Q: What surface does this antibody Fv cover on its target, the DUF5817 domain-containing protein from Nitrososphaerota?

A: It covers a patch of strands and loops rich in arginine, with valines and cysteines among the charges. The structures and effects on binding described here are a prediction model's presumably reasonable guesses, not measurements.

Q: The target sequence is: MGRLYRIVRCSSCGNLQITSARKRFRCVRCGAVQDVSSVKPLYATEDSRRARMVLAELKSRGRISGFRKPAGMKRG

The starting design is: VH: EVQLVQSGAEVKKPGESLKISCKGSGYTLTFSSIGWVRQMPGKGLEWMGIINPEFGYTRYSPSFQGQVTISADKSITTAYLQWSSLKASDTAMYYCARLDFDDEGLEILLWGQGTLVTVSS VL: DIVMTQTPLSSPVTLGQPASISCRSSQSLLTSGGTNIFSWLQQRPGQPPRLLIYEGSNRASGVPDRFSGSGAGTDFTLKISRVEAEDVGVYYCMQDFYGTWTFGGGTKVEIK

The two are predicted to dock like this:
Amino acid sequence: MGRLYRIVRCSSCGNLQITSARKRFRCVRCGAVQDVSSVKPLYATEDSRRARMVLAELKSRGRISGFRKPAGMKRG
Amino acid sequence: EVQLVQSGAEVKKPGESLKISCKGSGYTLTFSSIGWVRQMPGKGLEWMGIINPEFGYTRYSPSFQGQVTISADKSITTAYLQWSSLKASDTAMYYCARLDFDDEGLEILLWGQGTLVTVSS
Amino acid sequence: DIVMTQTPLSSPVTLGQPASISCRSSQSLLTSGGTNIFSWLQQRPGQPPRLLIYEGSNRASGVPDRFSGSGAGTDFTLKISRVEAEDVGVYYCMQDFYGTWTFGGGTKVEIK
Repeated sequence: MGRLYRIVRCSSCGNLQITSARKRFRCVRCGAVQDVSSVKPLYATEDSRRARMVLAELKSRGRISGFRKPAGMKRG
Repeated sequence: EVQLVQSGAEVKKPGESLKISCKGSGYTLTFSSIGWVRQMPGKGLEWMGIINPEFGYTRYSPSFQGQVTISADKSITTAYLQWSSLKASDTAMYYCARLDFDDEGLEILLWGQGTLVTVSS
Repeated sequence: DIVMTQTPLSSPVTLGQPASISCRSSQSLLTSGGTNIFSWLQQRPGQPPRLLIYEGSNRASGVPDRFSGSGAGTDFTLKISRVEAEDVGVYYCMQDFYGTWTFGGGTKVEIK
């Protein structure tokens, strides 16, 4: 019964967040509703702790130009 | 079972400050947004604003921007609505409501029991 | 700046007879995937609102099947096939698609 955690970027405001929803998610920053199928996740894992670690890394490196994908976060 | 439990009724005078609360229980409010809604006596529902308690992102209705402060303490799963100086026209019922999607994508919209605020001389 | 226009304002109904409530949104509430982000709420006297219908047509948990929602995009309808005494209250339409919440003005359903 593994829950899949995806890191998604809001198409309206660009915010990064984790969602385990299968169909739709609501941006935690701007509130815009989006279909999960309409976004390409930046990362996915069944480990919520790892998802939070990767999200934090993506938000940190996203402020430094050039970061696109985590290169191997420590096991979460 | 998931509940939103609001603080008790308040009787205040104009000019006084007030902070009322909305506490989630029975379920984690991670990634959930909490909205505040005013209902003046005999009137309809008015959205005041919304906060995501996990990250503190807050949005206000234009009618309420600058009139109230919405905040949260995620460590106790509680959202707050606050006035620095109450007016008699703030007399109303105030509801909090939780807005989320579950894992299947079904919308969750749960309401607190309401907090009656009466502001009179 | 979404406007939700709800009619009628009042719906007095004979017990056991149907009631119908309409709501129009100034902007489409349909996602690119074809889902309406639109809800009907019920507020019984002295109680907080509760979710009745979500996504335009889906009944929330515990809502009797005499309640049905229909419509898409900008035009939505709530029907109660046989009004019971417990259905007395005010019904609101609601959108939360665009990051703001907008309610219709409400329809009071009462037994005449």

How are the residues named?

A: Numbering is sequential along each chain, not by an antibody scheme. Binder residues carry VH or VL, and the rest belong to the target. Each mutant is built on the baseline, the best design so far, and compared with it.

Q: The first mutant pairs VH F31Y with VH G105H. What happens?

A: At the start, VH F31 rests on I18 and the backbone of VH G105 hydrogen-bonds to R24. The mutant is predicted to bind better and becomes the baseline. The tyrosine lies against V28, while the histidine finds no steady partner. Elsewhere, VH N52 leaves V28 and VH D103 loses a salt bridge to R3. The new packing may help, but neither change is tested alone.

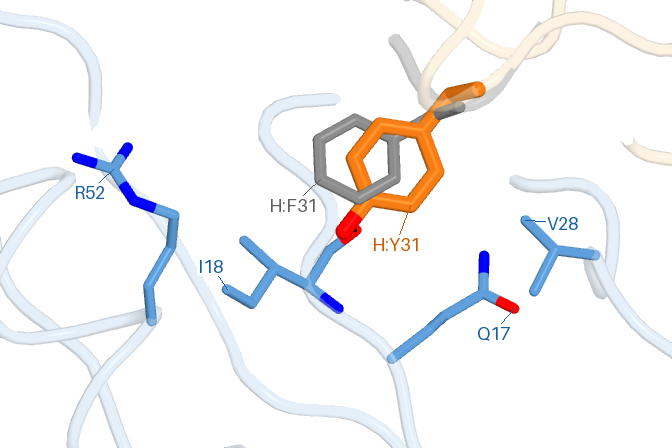
VH F31Y near Q17, I18, V28 and R52, with the old side chain gray, the new one orange and target residues blue. Here and below, any dashes link polar atoms that lie close in one sampled model; the text goes by what most predictions agree on, which may be fewer bonds.

Q: What about VL I37W with VL G99I?

A: VL I37 sits against V33, and VL G99 grazes C30, G31 and A32. By the model, this mutant is far less likely to bind, so both changes are dropped. No reliable pose emerges. Both side chains grow considerably, which suggests crowding at one site or both.

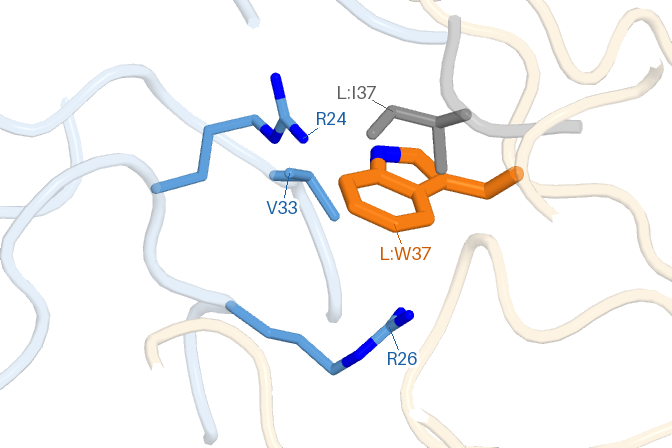
VL I37W with the target's R24, R26 and V33.

Q: And VH D103P with VL T35E?

A: VH D103 lies against A21, and VL T35 against R24. Predicted binding is about the same, and the baseline stays. The proline has no steady contact, and VL I37 now reaches R24. The glutamate forms a salt bridge with R24 but approaches the negative D35, so gains and costs may cancel.

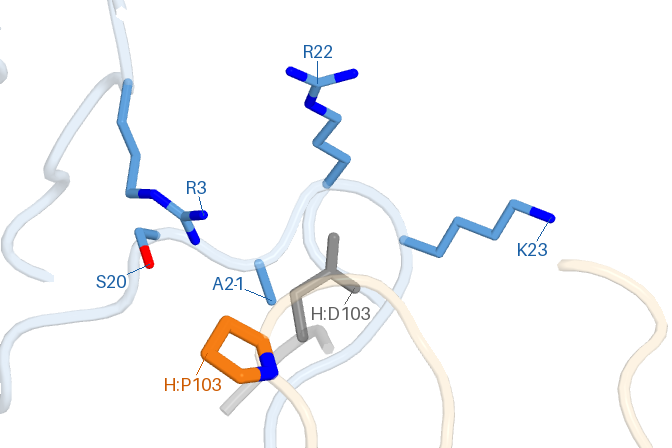
VH D103P with the target's R3 and S20 through K23.

Q: Suppose VH D103P comes with VH Y31V instead?

A: In the baseline, VH Y31 touches V28 and VH D103 touches A21. This pair is predicted to bind worse and is set aside. The valine has no stable partner, and the proline only brushes S20 through K23. Valine may be too short to reach V28, though the proline could share the blame.

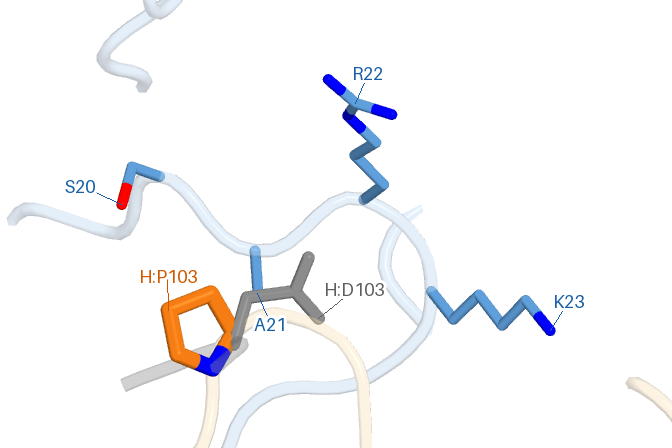
VH D103P beside the target's S20, A21, R22 and K23.

Q: What does VH R59A do alone?

A: VH R59 hydrogen-bonds to the backbone of R29 and C30 and leans on C30. Alanine makes binding less likely, by the model, so the arginine stays. There is no dependable pose to inspect, but a methyl group cannot donate those hydrogen bonds, which plausibly explains the loss.

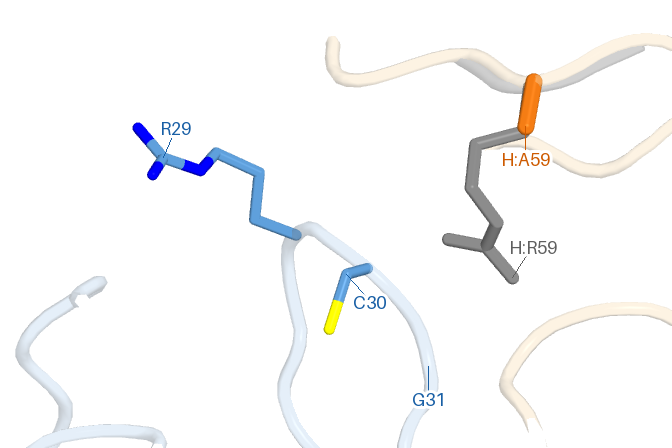
VH R59A, laid onto the earlier design's pose, near R29, C30 and G31.

Q: How does VH S33L with VH F55L fare?

A: VH S33 has no steady contact, while VH F55 rests on V28. Better binding is predicted, and both changes enter the baseline. VH L55 still covers V28, and VH L33 lightly touches R26 and G31. VH N52 gains a hydrogen bond to the V28 backbone, although VH Y57 loses its packing with V28 and VH R59 its packing with C30. The pair may let the binder settle differently around this loop.

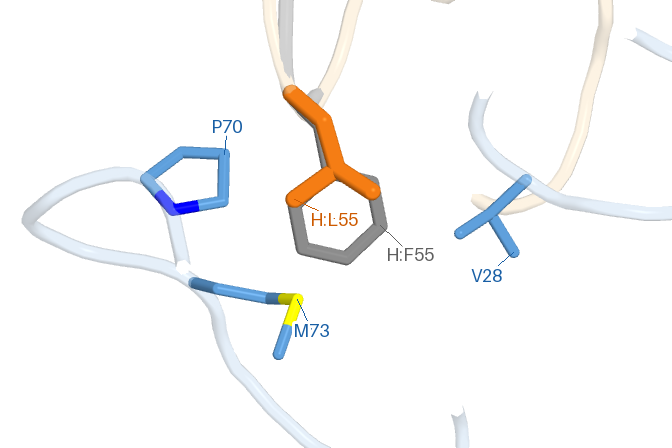
VH F55L near V28, P70 and M73, with the old binder laid onto the new pose.

Q: What comes of VH E104D with VL D96E?

A: VH E104 has no regular partner, whereas VL D96 holds R26 through a salt bridge and a hydrogen bond from its own backbone. The mutant is about as likely to bind, by the model, and is not adopted. VL E96 keeps both links, so either acid seems to serve. VH D104 gains a salt bridge to R22 and VH R59 rests on C30 again, without evident net benefit.

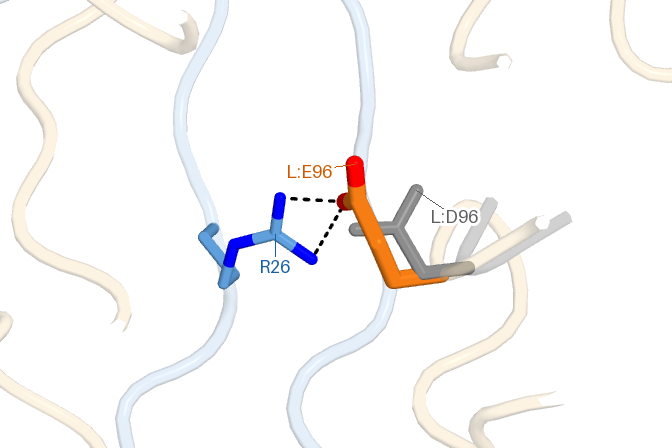
VL D96E beside the target's R26.

Q: And VH N52Y?

A: VH N52 makes that hydrogen bond to the V28 backbone. With tyrosine, the design is predicted to bind far worse, so asparagine remains. The model cannot place the binder with confidence. Presumably the large ring fits poorly where a small amide reaches the target's main chain.

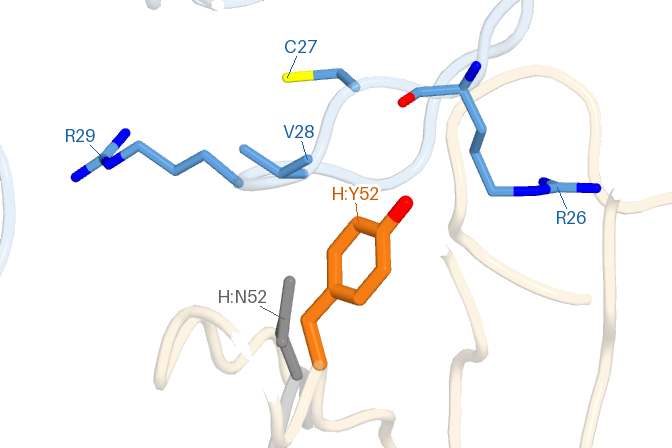
VH N52Y, laid onto the earlier design's pose, near R26 through R29.

Q: What about VH D103Y?

A: In this baseline, VH D103 touches A21 and hydrogen-bonds to the backbone of R22, K23 and R24. The model rates the mutant less likely to bind, and it is dropped. Tyrosine merely skims R24 and R26, suggesting that a compact polar group suits this loop better.

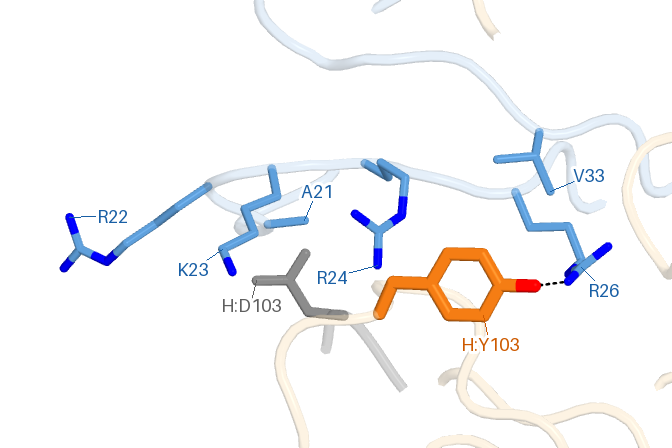
VH D103Y with the target's A21 through R24, R26 and V33.

Q: How about VH L33F together with VL Y98D?

A: Both old residues make only glancing contact, VH L33 with R26 and G31, and VL Y98 with A32. This mutant is more likely to bind, by the model, and becomes the baseline. The phenylalanine lies across V28, R29 and G31, while the aspartate just brushes C30 and A32. VH D103 loses its bond to the R22 backbone. Fuller packing by the ring is a plausible cause, but the two contributions cannot be separated.

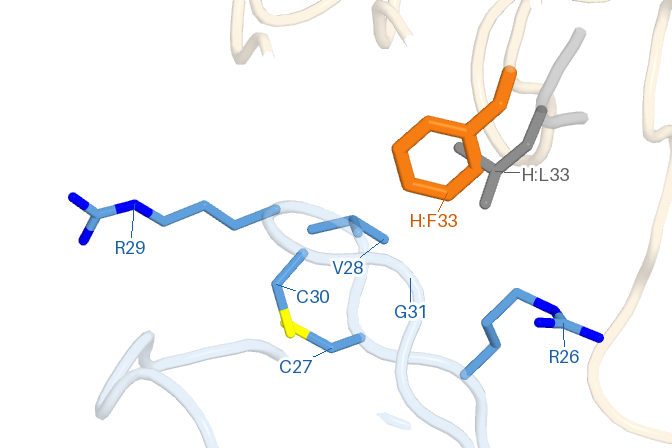
VH L33F beside the target stretch from R26 to G31.

Q: What happens with VH R59W and VL F97W?

A: VH R59 rests on C30 and bonds to its backbone. VL F97 lies against V33, and their backbones share a hydrogen bond. Predicted binding is far worse, so neither change is kept. VH W59 touches R29 and C30 without the hydrogen bond, while VL W97 keeps its backbone bond but loses the packing. Either loss could matter.

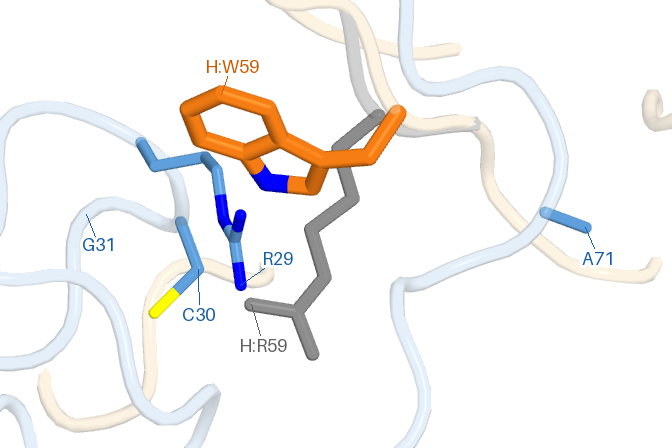
VH R59W near R29, C30, G31 and A71, with the old binder laid onto the new pose.

Q: And VL G33D?

A: The backbone of VL G33 hydrogen-bonds to D35. The mutant is predicted to bind better and takes over as baseline. The aspartate gives up that bond but touches K23 and forms a salt bridge with R24. Elsewhere, VH Y31 picks up contact with V28, VH D103 packs against S20, and VH E104 pairs with R3. These gains apparently outweigh having the like charge of D35 nearby.

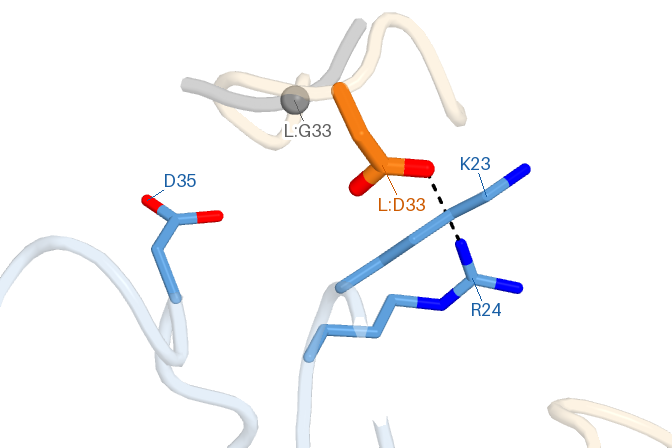
VL G33D among the target's K23, R24 and D35.

Q: What does VH I34T with VH D103P give?

A: VH I34 has no steady target contact. VH D103 now hydrogen-bonds to T19 and S20, including the S20 backbone, and nestles against S20 and A21. By the model, binding is less likely, and the baseline stands. The threonine has no steady contact either, and proline retains only A21. The missing hydrogen bonds are a likely cost, though an indirect effect of the threonine is possible.

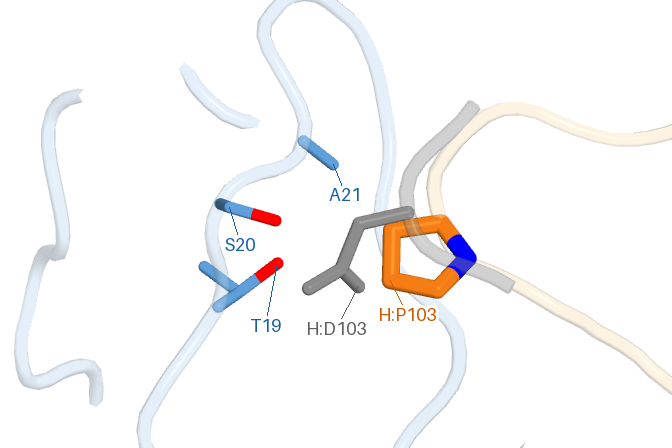
VH D103P beside the target's T19, S20 and A21.

Q: And VH D103A by itself?

A: VH D103 starts with the same contacts to T19, S20 and A21. The alanine mutant is predicted to bind worse and is not kept. Alanine scarcely reaches S20 and A21, and VH H105 loses both its packing with A21 and its bond to the K23 backbone. The aspartate thus appears to grip the target and help position its own loop.

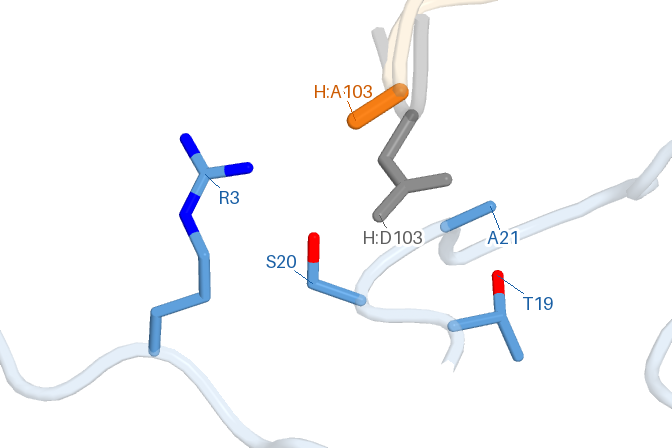
VH D103A with the target's R3, T19, S20 and A21.

Q: How does VH Y57E with VH R59V compare?

A: VH Y57 lies along R29, and VH R59 touches C30 and bonds to its backbone. The prediction is for worse binding, leaving the baseline unchanged. The glutamate keeps the R29 contact and adds a salt bridge, while VH F33 gains C30 and VH L55 gains R29. However, valine touches C30 without a hydrogen bond, and VH H105 loses its bond to the K23 backbone. Those bonds may be worth more than the added contacts, though removing the tyrosine could also hurt.

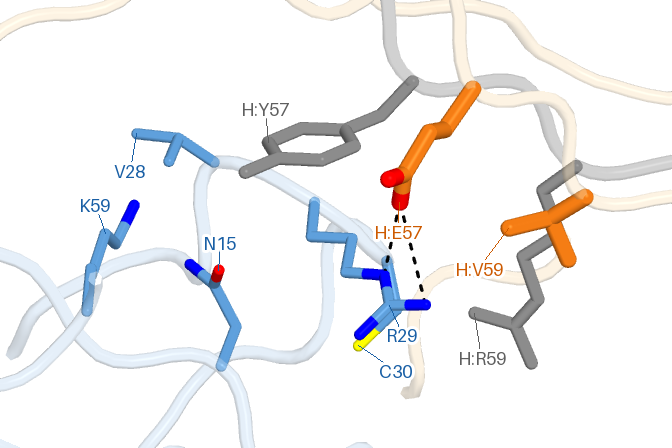
VH Y57E and VH R59V with the target's N15, V28, R29, C30 and K59.

Q: Which design ranks highest overall?

A: The one carrying VH F31Y, VH S33F, VH F55L, VH G105H, VL G33D and VL Y98D. It has a confidently modelled interface and is predicted to bind far better than the start.

Its sequence is: VH: EVQLVQSGAEVKKPGESLKISCKGSGYTLTYSFIGWVRQMPGKGLEWMGIINPELGYTRYSPSFQGQVTISADKSITTAYLQWSSLKASDTAMYYCARLDFDDEHLEILLWGQGTLVTVSS VL: DIVMTQTPLSSPVTLGQPASISCRSSQSLLTSDGTNIFSWLQQRPGQPPRLLIYEGSNRASGVPDRFSGSGAGTDFTLKISRVEAEDVGVYYCMQDFDGTWTFGGGTKVEIK

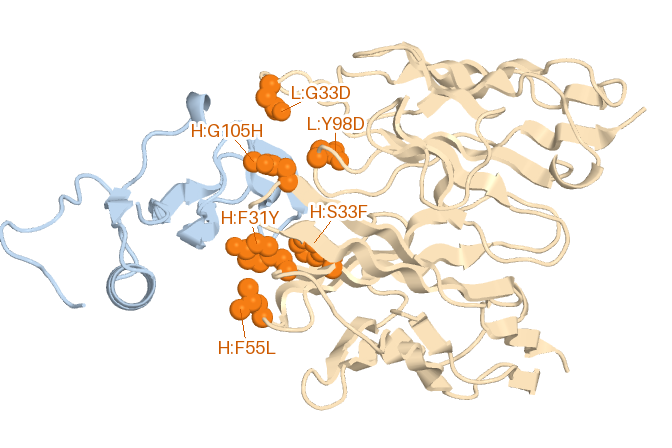
The whole final complex, target pale blue and binder pale orange, with side chains that differ from the start as orange spheres.

Q: What does this target want from a binder?

A: The predictions favor acids facing its arginines: VL D33 and VL E55 at R24, VL D96 and VH E107 at R26, and VH E104 at R3. They favor aromatic or aliphatic cover for its valines, with VH Y31, VH F33, VH L55 and VH F101 around V28, and VL I37 and VL F97 on V33.

They also favor side chains that hydrogen-bond to the target's backbone: a small amide at VH 52, arginine at VH 59 and aspartate at VH 103. Each lone replacement tried at these three lowers predicted binding.

The main thing to avoid is extra bulk where contact already exists, since the largest predicted losses come with tyrosine at VH 52 and with the pairs that introduce tryptophan. Nor does a new salt bridge guarantee a gain, especially when it comes alongside lost backbone hydrogen bonds.